The target was a J domain-containing protein from a Myxococcales bacterium.

Target sequence: MSADWRTAVLRVAQRLDQLNYFQLLNLKQDASGTEIRGGFRRLAQHYHPDRLGGMDDPELHQAVSAIYRRITEAYSTLRNPITKAAYIEGLEGGELRLDTGKVRSRSLARKKAEEPGKTEAGKRHYQAALAALEKGDLRAAKSEIRSALLFERDEPGFQALLKRIESG

Starting nanobody, numbered sequentially rather than by an antibody scheme: QVKLEESGGGLVQAGRSLRLSCAASEHALSINDMGWFRQAPGKERESVAVITLDGDSTSYADSVKGRFTISRDNAKKTLYLQMNSLKPEDTAVYYCAAINIMRPEVDSWGQGTQVTVSS

A model of the two together, with the target as the first chain:
Amino acid sequence: MSADWRTAVLRVAQRLDQLNYFQLLNLKQDASGTEIRGGFRRLAQHYHPDRLGGMDDPELHQAVSAIYRRITEAYSTLRNPITKAAYIEGLEGGELRLDTGKVRSRSLARKKAEEPGKTEAGKRHYQAALAALEKGDLRAAKSEIRSALLFERDEPGFQALLKRIESG
Amino acid sequence: QVKLEESGGGLVQAGRSLRLSCAASEHALSINDMGWFRQAPGKERESVAVITLDGDSTSYADSVKGRFTISRDNAKKTLYLQMNSLKPEDTAVYYCAAINIMRPEVDSWGQGTQVTVSS
Repeated sequence: MSADWRTAVLRVAQRLDQLNYFQLLNLKQDASGTEIRGGFRRLAQHYHPDRLGGMDDPELHQAVSAIYRRITEAYSTLRNPITKAAYIEGLEGGELRLDTGKVRSRSLARKKAEEPGKTEAGKRHYQAALAALEKGDLRAAKSEIRSALLFERDEPGFQALLKRIESG
Repeated sequence: QVKLEESGGGLVQAGRSLRLSCAASEHALSINDMGWFRQAPGKERESVAVITLDGDSTSYADSVKGRFTISRDNAKKTLYLQMNSLKPEDTAVYYCAAINIMRPEVDSWGQGTQVTVSS
């Protein structure tokens, strides 16, 4: 790795706040999910913090870390349809980064208003299934949604979530 | 796919001006920084000028600063290099380049256009 690489990395780091998430992944806004994943993987390999090892260069370490965090933020937002849609809406208003606090507050309010189920027990298990799914714990998510269905067997929202968990 | 095609090169007397053009695809201009590079006989290719994706920032090699101006026109899908006060040492093949923003390396080169500056 040449001295030119160090200069390039520092320049990229200086520019992170001037790029939207699609630009950070070297993508157009109409990029597919496959292209979003590929763009992230190429950059994550290039900027993986472990590649610096024990190098005594704090400025370079900070730059690589900042880049890695920002491309991860971009990918996390763009891979999720809900946060991607919120991000694009904010981008139209000139916001280059997603405000996760506002999105989380709106998402929680929308979920509560649109929550499937008629019983408190069914709703509780449905919410537990969603929480498990967000953590990537498919076994727990499946267990919780099946519990929700014990209270409301014919609830379409519960059945749809079970199908989603079983397909994925 | 990035296609870049330079034009505007030729033979010119020292002190005169030339304007180079690079026809680029909409895709190239939408995701890349753009630049001009040059290669003189027996020398390595060097960066001459770079313009950022949004057009707000430019940079230049010290040897051309104040004499050369890079610009882009996304509507016409064209990158320009205005070269004023040309010197014999500016003699080179000039290349248009699409530069990856996040891995700063040239993704695509044009075929090049010769600029020859006579004394």

All structures and changes in binding described here were predicted, not measured.

In the first round, the p.Asn100Ala variant's affinity probably sank below that of the incumbent, the best design so far. Asn100, in the nanobody's CDR3, had hydrogen-bonded to the target's loop residue Asn26. Alanine's methyl group could not, and the backbone bond from binder Ile31 to Asn26 also disappeared.

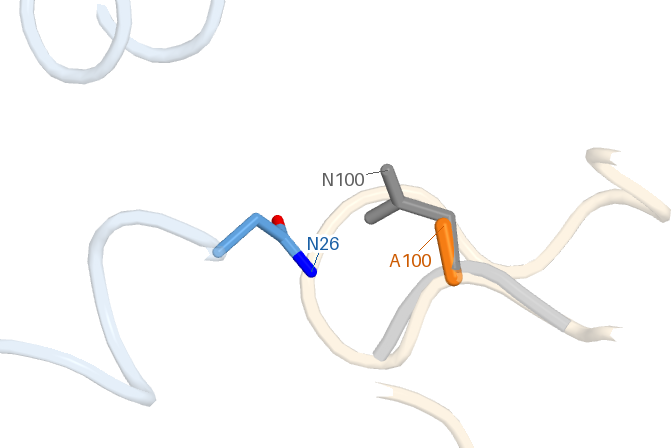
The p.Asn100Ala mutation beside target Asn26, with the old side chain gray, the new one orange and the target blue. Throughout, dashed lines are the polar contacts of just the one model drawn; the text counts only contacts that most of the models share.

Once p.Asn32Gly was in CDR1, predicted affinity was lower. Asn32 had only grazed target Asn26, yet with glycine both Ile31 and Asn100 of the binder lost their hydrogen bonds to it. The flexible glycine may have left its neighbors less well positioned.

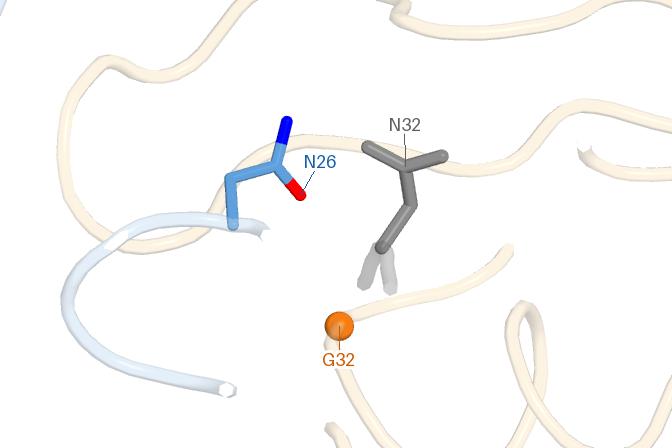
The p.Asn32Gly mutation near target Asn26.

Next came p.Asp33Tyr: a far worse binder, by prediction. Asp33 in CDR1 had formed a salt bridge with target Arg15. Tyrosine, bulky and uncharged, could not supply that pairing, and the variant could not be placed reliably on the target.

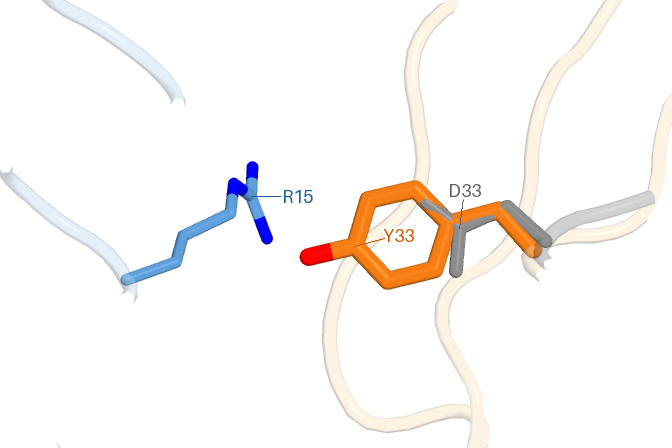
The p.Asp33Tyr mutation with target Arg15.

The p.Thr52Asn/p.Met102Leu variant's affinity probably fell far below the incumbent's. Position 52, in CDR2, still only brushed target Arg15. Leu102, in CDR3, kept methionine's packing against target Val12, Leu24 and Leu43 and its backbone hydrogen bond to Tyr47. Binder Pro104 slipped off Val12, but the contacts hardly explained so large a drop.

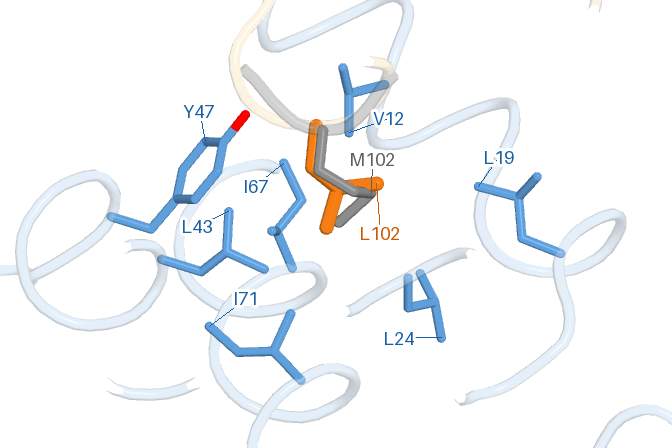
The p.Met102Leu mutation among target residues including Val12, Leu24, Leu43 and Tyr47.

With p.Ile101Gly in CDR3, computed affinity was much lower. Isoleucine had rested against target Arg15 and Leu19, whereas glycine scarcely reached the surface. Lost hydrophobic packing and a looser loop were both plausible causes.

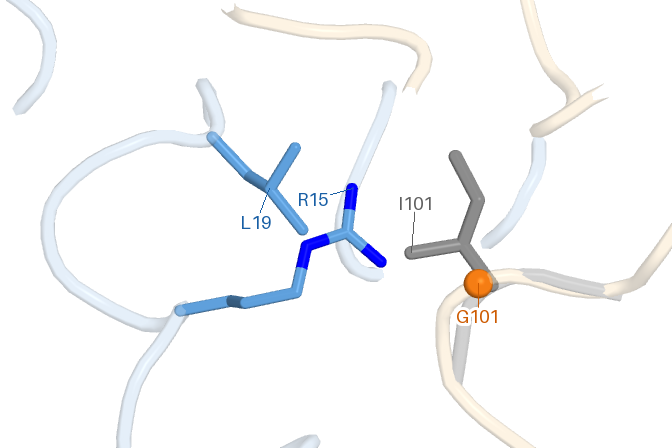
The p.Ile101Gly mutation beside target Arg15 and Leu19.

The following round tested p.Leu53Val: a predicted better binder, and the new incumbent. The shorter CDR2 side chain still packed against target Gln23. Binder Ser30 gained a backbone hydrogen bond to Gln23, and Asp107 bonded to target Asn26 in place of Ile31 and Asn100. Valine perhaps let the loops settle more favorably, and those two original bonds proved dispensable.

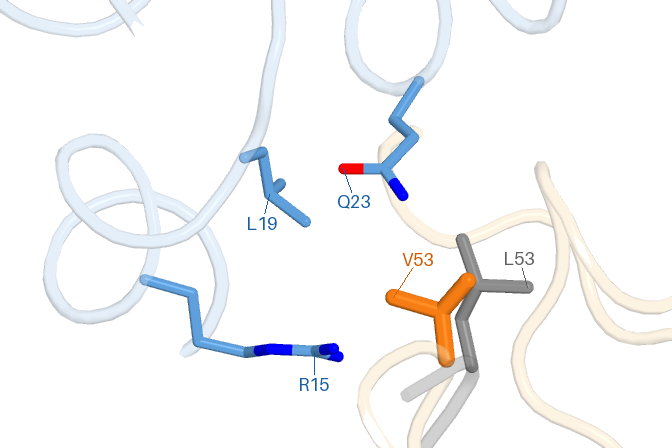
The p.Leu53Val mutation with target Arg15, Leu19 and Gln23.

The p.Met102Leu variant's affinity probably dropped below that of this Val53 incumbent. Leucine kept the main hydrophobic contacts and added packing against target Tyr47, but no longer reached target Leu16. Methionine's longer, more flexible chain may have fitted better in this setting.

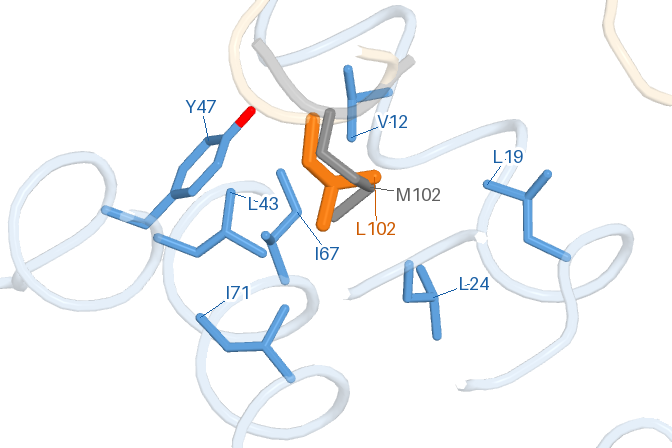
The p.Met102Leu mutation among target residues including Val12, Leu24, Leu43 and Tyr47.

Once p.Asp33Glu/p.Met102Phe was introduced, expected affinity was far lower. No dependable binding arrangement emerged. Glutamate lengthened the acid that had paired with target Arg15, while phenylalanine brought a rigid ring to the hydrophobic patch around target Leu24. Either could have spoiled the fit.

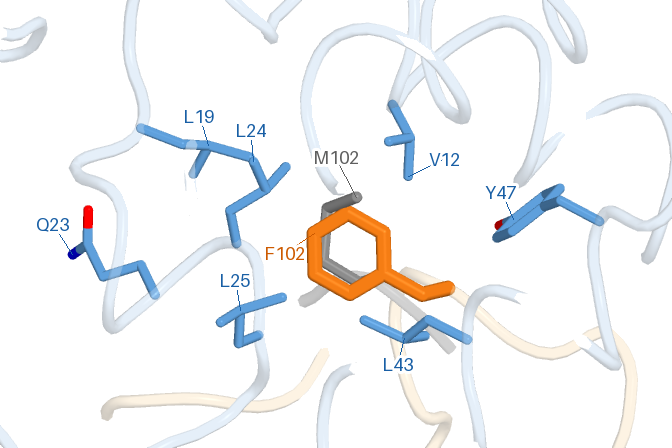
The p.Met102Phe mutation among target residues including Val12, Leu24, Leu43 and Tyr47.

Then came p.Val53Ser: a much worse binder in the model. Serine gave up valine's packing against target Gln23 and merely skimmed Arg15, while binder Ile31 lost contact with target Leu27. A small polar group seemed a poor substitute for valine's nonpolar bulk.

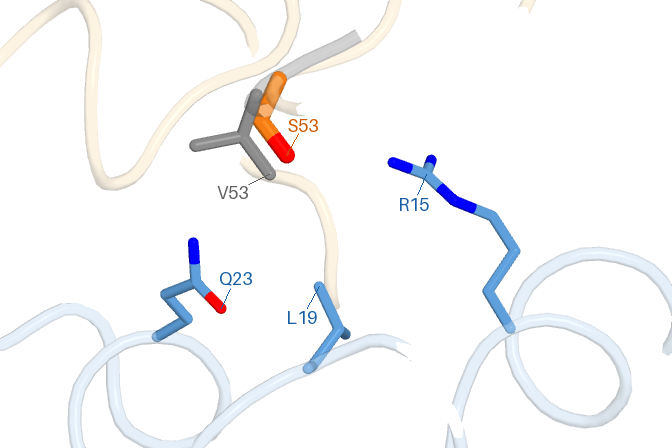
The p.Val53Ser mutation with target Arg15, Leu19 and Gln23.

The p.Thr52Trp/p.Val53Asn variant's affinity probably lay far beneath the incumbent's. Tryptophan kept threonine's packing against target Arg15 and extended to Arg11, but asparagine made only glancing contacts. Binder Ser30 lost its bond to target Gln23, and Ile31 left target Asn26 and Leu27. The extra aromatic contact apparently did not offset these losses.

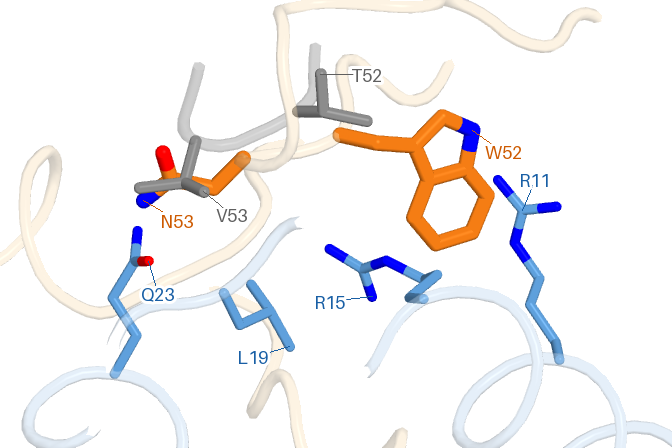
The p.Thr52Trp/p.Val53Asn mutations with target Arg11, Arg15, Leu19 and Gln23.

With p.Val53Met/p.Met102Leu in place, predicted affinity was much lower. Met53 did not pack against target Gln23, Leu102 fell short of target Leu16, and binder Ile31 again lost target Leu27. The drop exceeded that for p.Met102Leu alone, suggesting that position 53 needed a suitable shape as well as hydrophobicity.

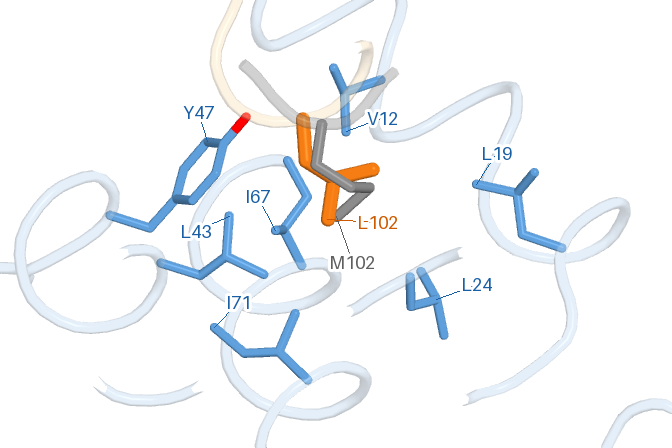
The p.Met102Leu mutation with target residues including Val12, Leu24, Leu43 and Tyr47.

The next round brought p.Ile31Ala/p.Thr52Ala: a predicted worse binder. Ala31 made a backbone hydrogen bond to target Asn26 but could not reach Leu27, and Ala52 lost most of threonine's contact with target Arg15. Binder Asp107 also released Asn26. Both truncations removed packing, so neither could be singled out.

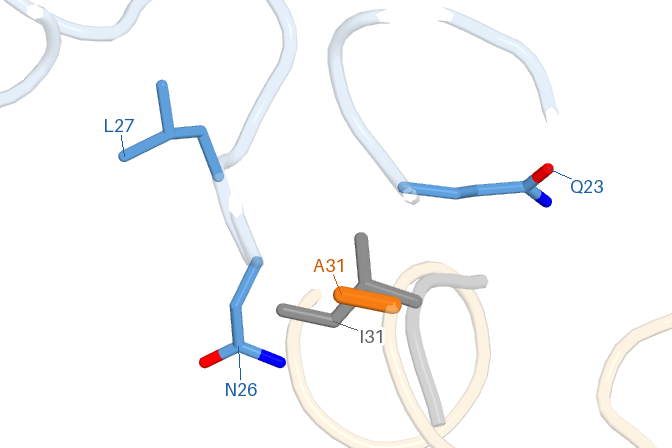
The p.Ile31Ala mutation beside target Gln23, Asn26 and Leu27.

The p.Asp33Glu/p.Arg103Ala variant's affinity probably sank below the incumbent's. Glu33 kept the negative charge but not the salt bridge to target Arg15. In CDR3, Ala103 removed a positive charge near target Arg42, along with most of the packing against target Leu43 and His46. The nanobody shifted, and its Ser30 and Val53 lost hold of target Gln23.

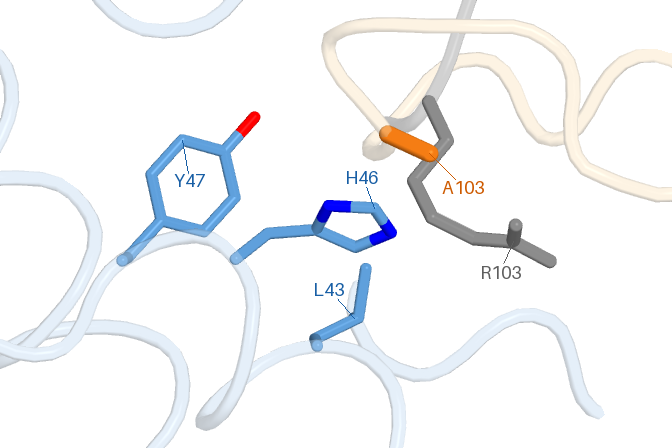
The p.Arg103Ala mutation beside target Leu43, His46 and Tyr47.

Once p.Ile101Val/p.Pro104Glu was in the sequence, computed affinity was higher, and this variant became the incumbent. Val101 preserved the packing against target Leu19. Glu104 exchanged proline's contact with target Ala8 for a salt bridge to Arg11 and packing against Val12. Binder Arg103 now hydrogen-bonded to target His46 and no longer crowded Arg42, while binder Ile31 added contact with target Gln23. The new charge pair was a plausible contributor, although neither mutation was tested alone.

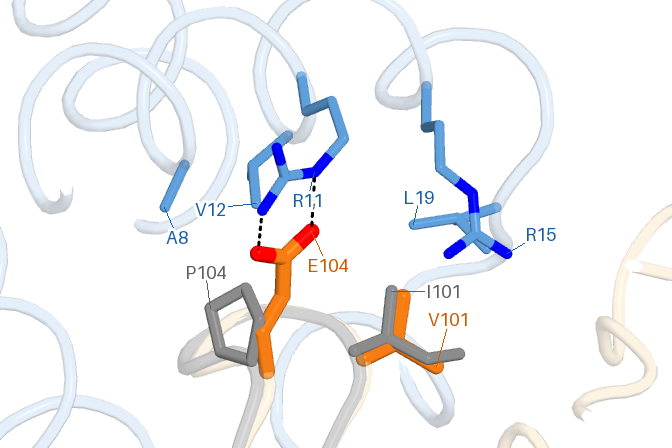
The p.Ile101Val/p.Pro104Glu mutations with target Ala8, Arg11, Val12, Arg15 and Leu19.

Then came p.Met102Leu/p.Arg103Leu: a better binder by prediction, which was carried forward. Leu102 again gave up target Leu16 but kept the other contacts. Leu103 lost the hydrogen bond to target His46 while still packing against it and Leu43. A neutral, hydrophobic side chain may have suited this spot near target Arg42. Because p.Met102Leu had fared worse on an earlier incumbent, the gain could have come from Leu103 or from the changed context.

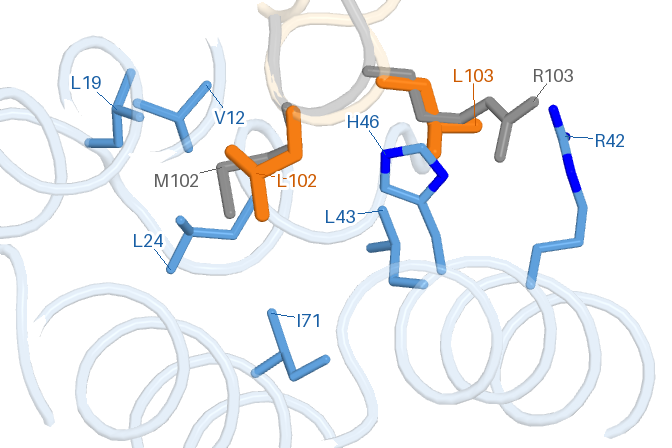
The p.Met102Leu/p.Arg103Leu mutations among target residues including Val12, Leu24, Arg42, Leu43 and His46.

The p.Ile31Phe variant's affinity probably fell far below the incumbent's. Isoleucine had lain against target Gln23, Asn26 and Leu27. The ring kept Gln23 but traded the other two for Phe22 and Lys28, suggesting that it was too large for isoleucine's place on the target loop.

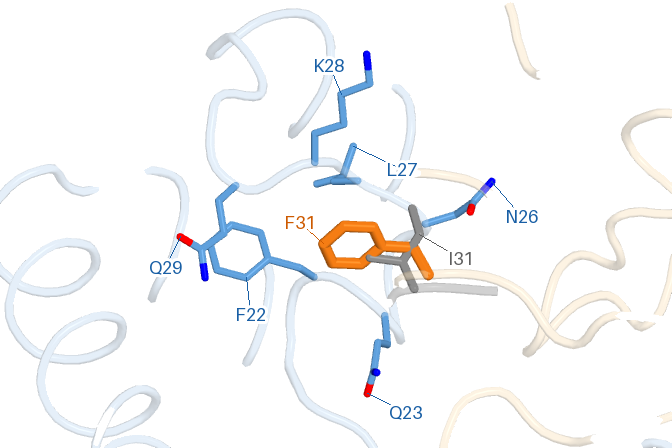
The p.Ile31Phe mutation beside target residues including Phe22, Gln23, Asn26, Leu27 and Lys28.

With p.Val53Pro/p.Leu102Phe introduced, expected affinity was far lower. The model found no convincing placement. Proline may have distorted CDR2 beside target Gln23, or phenylalanine may have overfilled the patch around target Leu24. Both Phe102 variants lacked a reliable pose, but each carried a second mutation.

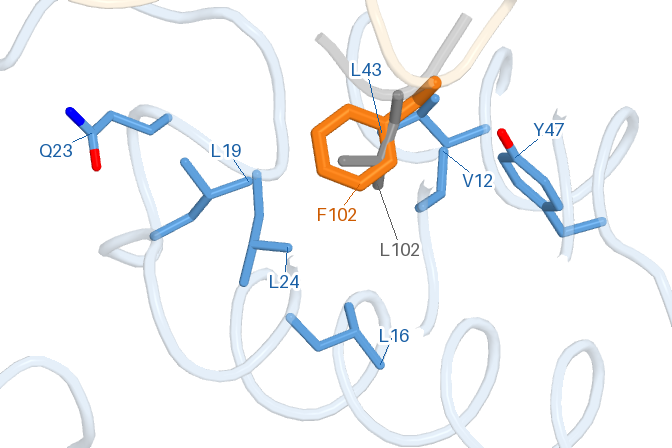
The p.Leu102Phe mutation among target residues including Val12, Leu24, Leu43 and Tyr47.

The next round tested p.Ser30Asn: essentially no change in predicted binding, so Ser30 stayed. Both residues hydrogen-bonded to target Gln23 through the CDR1 backbone, which probably explained why the side chain mattered little.

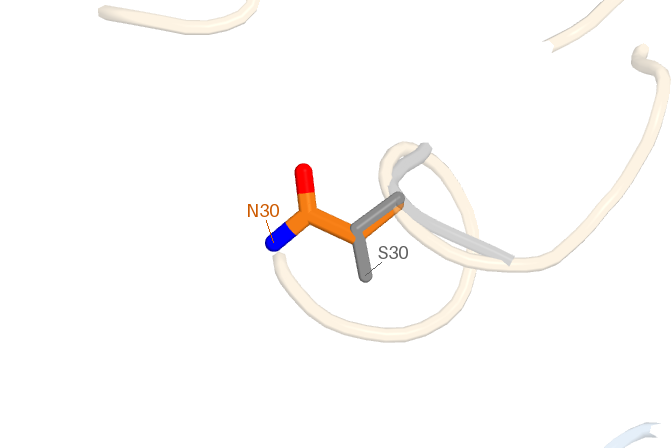
The p.Ser30Asn mutation, with no target residue close enough to be drawn.

The best design carried p.Leu53Val/p.Ile101Val/p.Met102Leu/p.Arg103Leu/p.Pro104Glu. It was predicted to bind far better than the starting nanobody, with a confidently modelled interface.

Final sequence: QVKLEESGGGLVQAGRSLRLSCAASEHALSINDMGWFRQAPGKERESVAVITVDGDSTSYADSVKGRFTISRDNAKKTLYLQMNSLKPEDTAVYYCAAINVLLEEVDSWGQGTQVTVSS

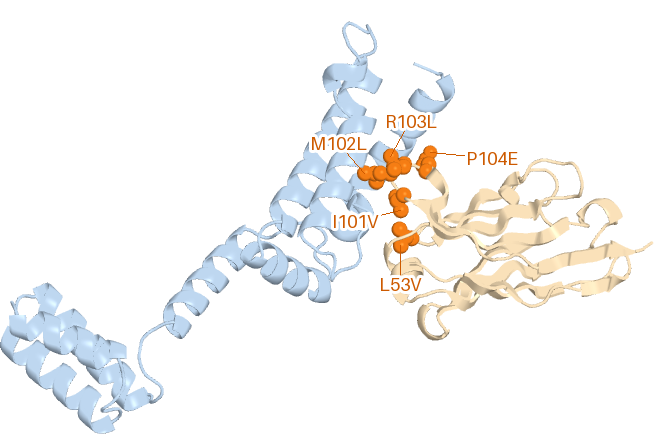
The final complex, with the target pale blue, the binder pale orange and side chains differing from the start as orange spheres.

Overall, the predictions favored a hydrophobic CDR3 flanked by acidic residues. Binder position 102 suited methionine or leucine, depending on context, against target Val12, Leu24 and Leu43, with its backbone bonded to Tyr47. Beside it, binder Val101 covered target Leu19, and binder Leu103 met target Leu43 and His46. The target's arginines were matched by binder acids: Arg11 by Glu104, and Arg15 by Asp33 and the never-mutated Asp54. Toward the target's loop, the predictions favored compact, branched binder side chains, with Val53 against Gln23 and Ile31 against Asn26 and Leu27, while binder Asn32 hydrogen-bonded to Asn26.

The predictions disfavored aromatic rings at binder positions 31 and 33, glycine at 32 and 101, serine at 53 and alanine at 100. On the weaker evidence of paired mutations, they also argued against Glu33, Phe102, Ala31, Ala103, replacing Thr52, and asparagine, methionine or proline at 53.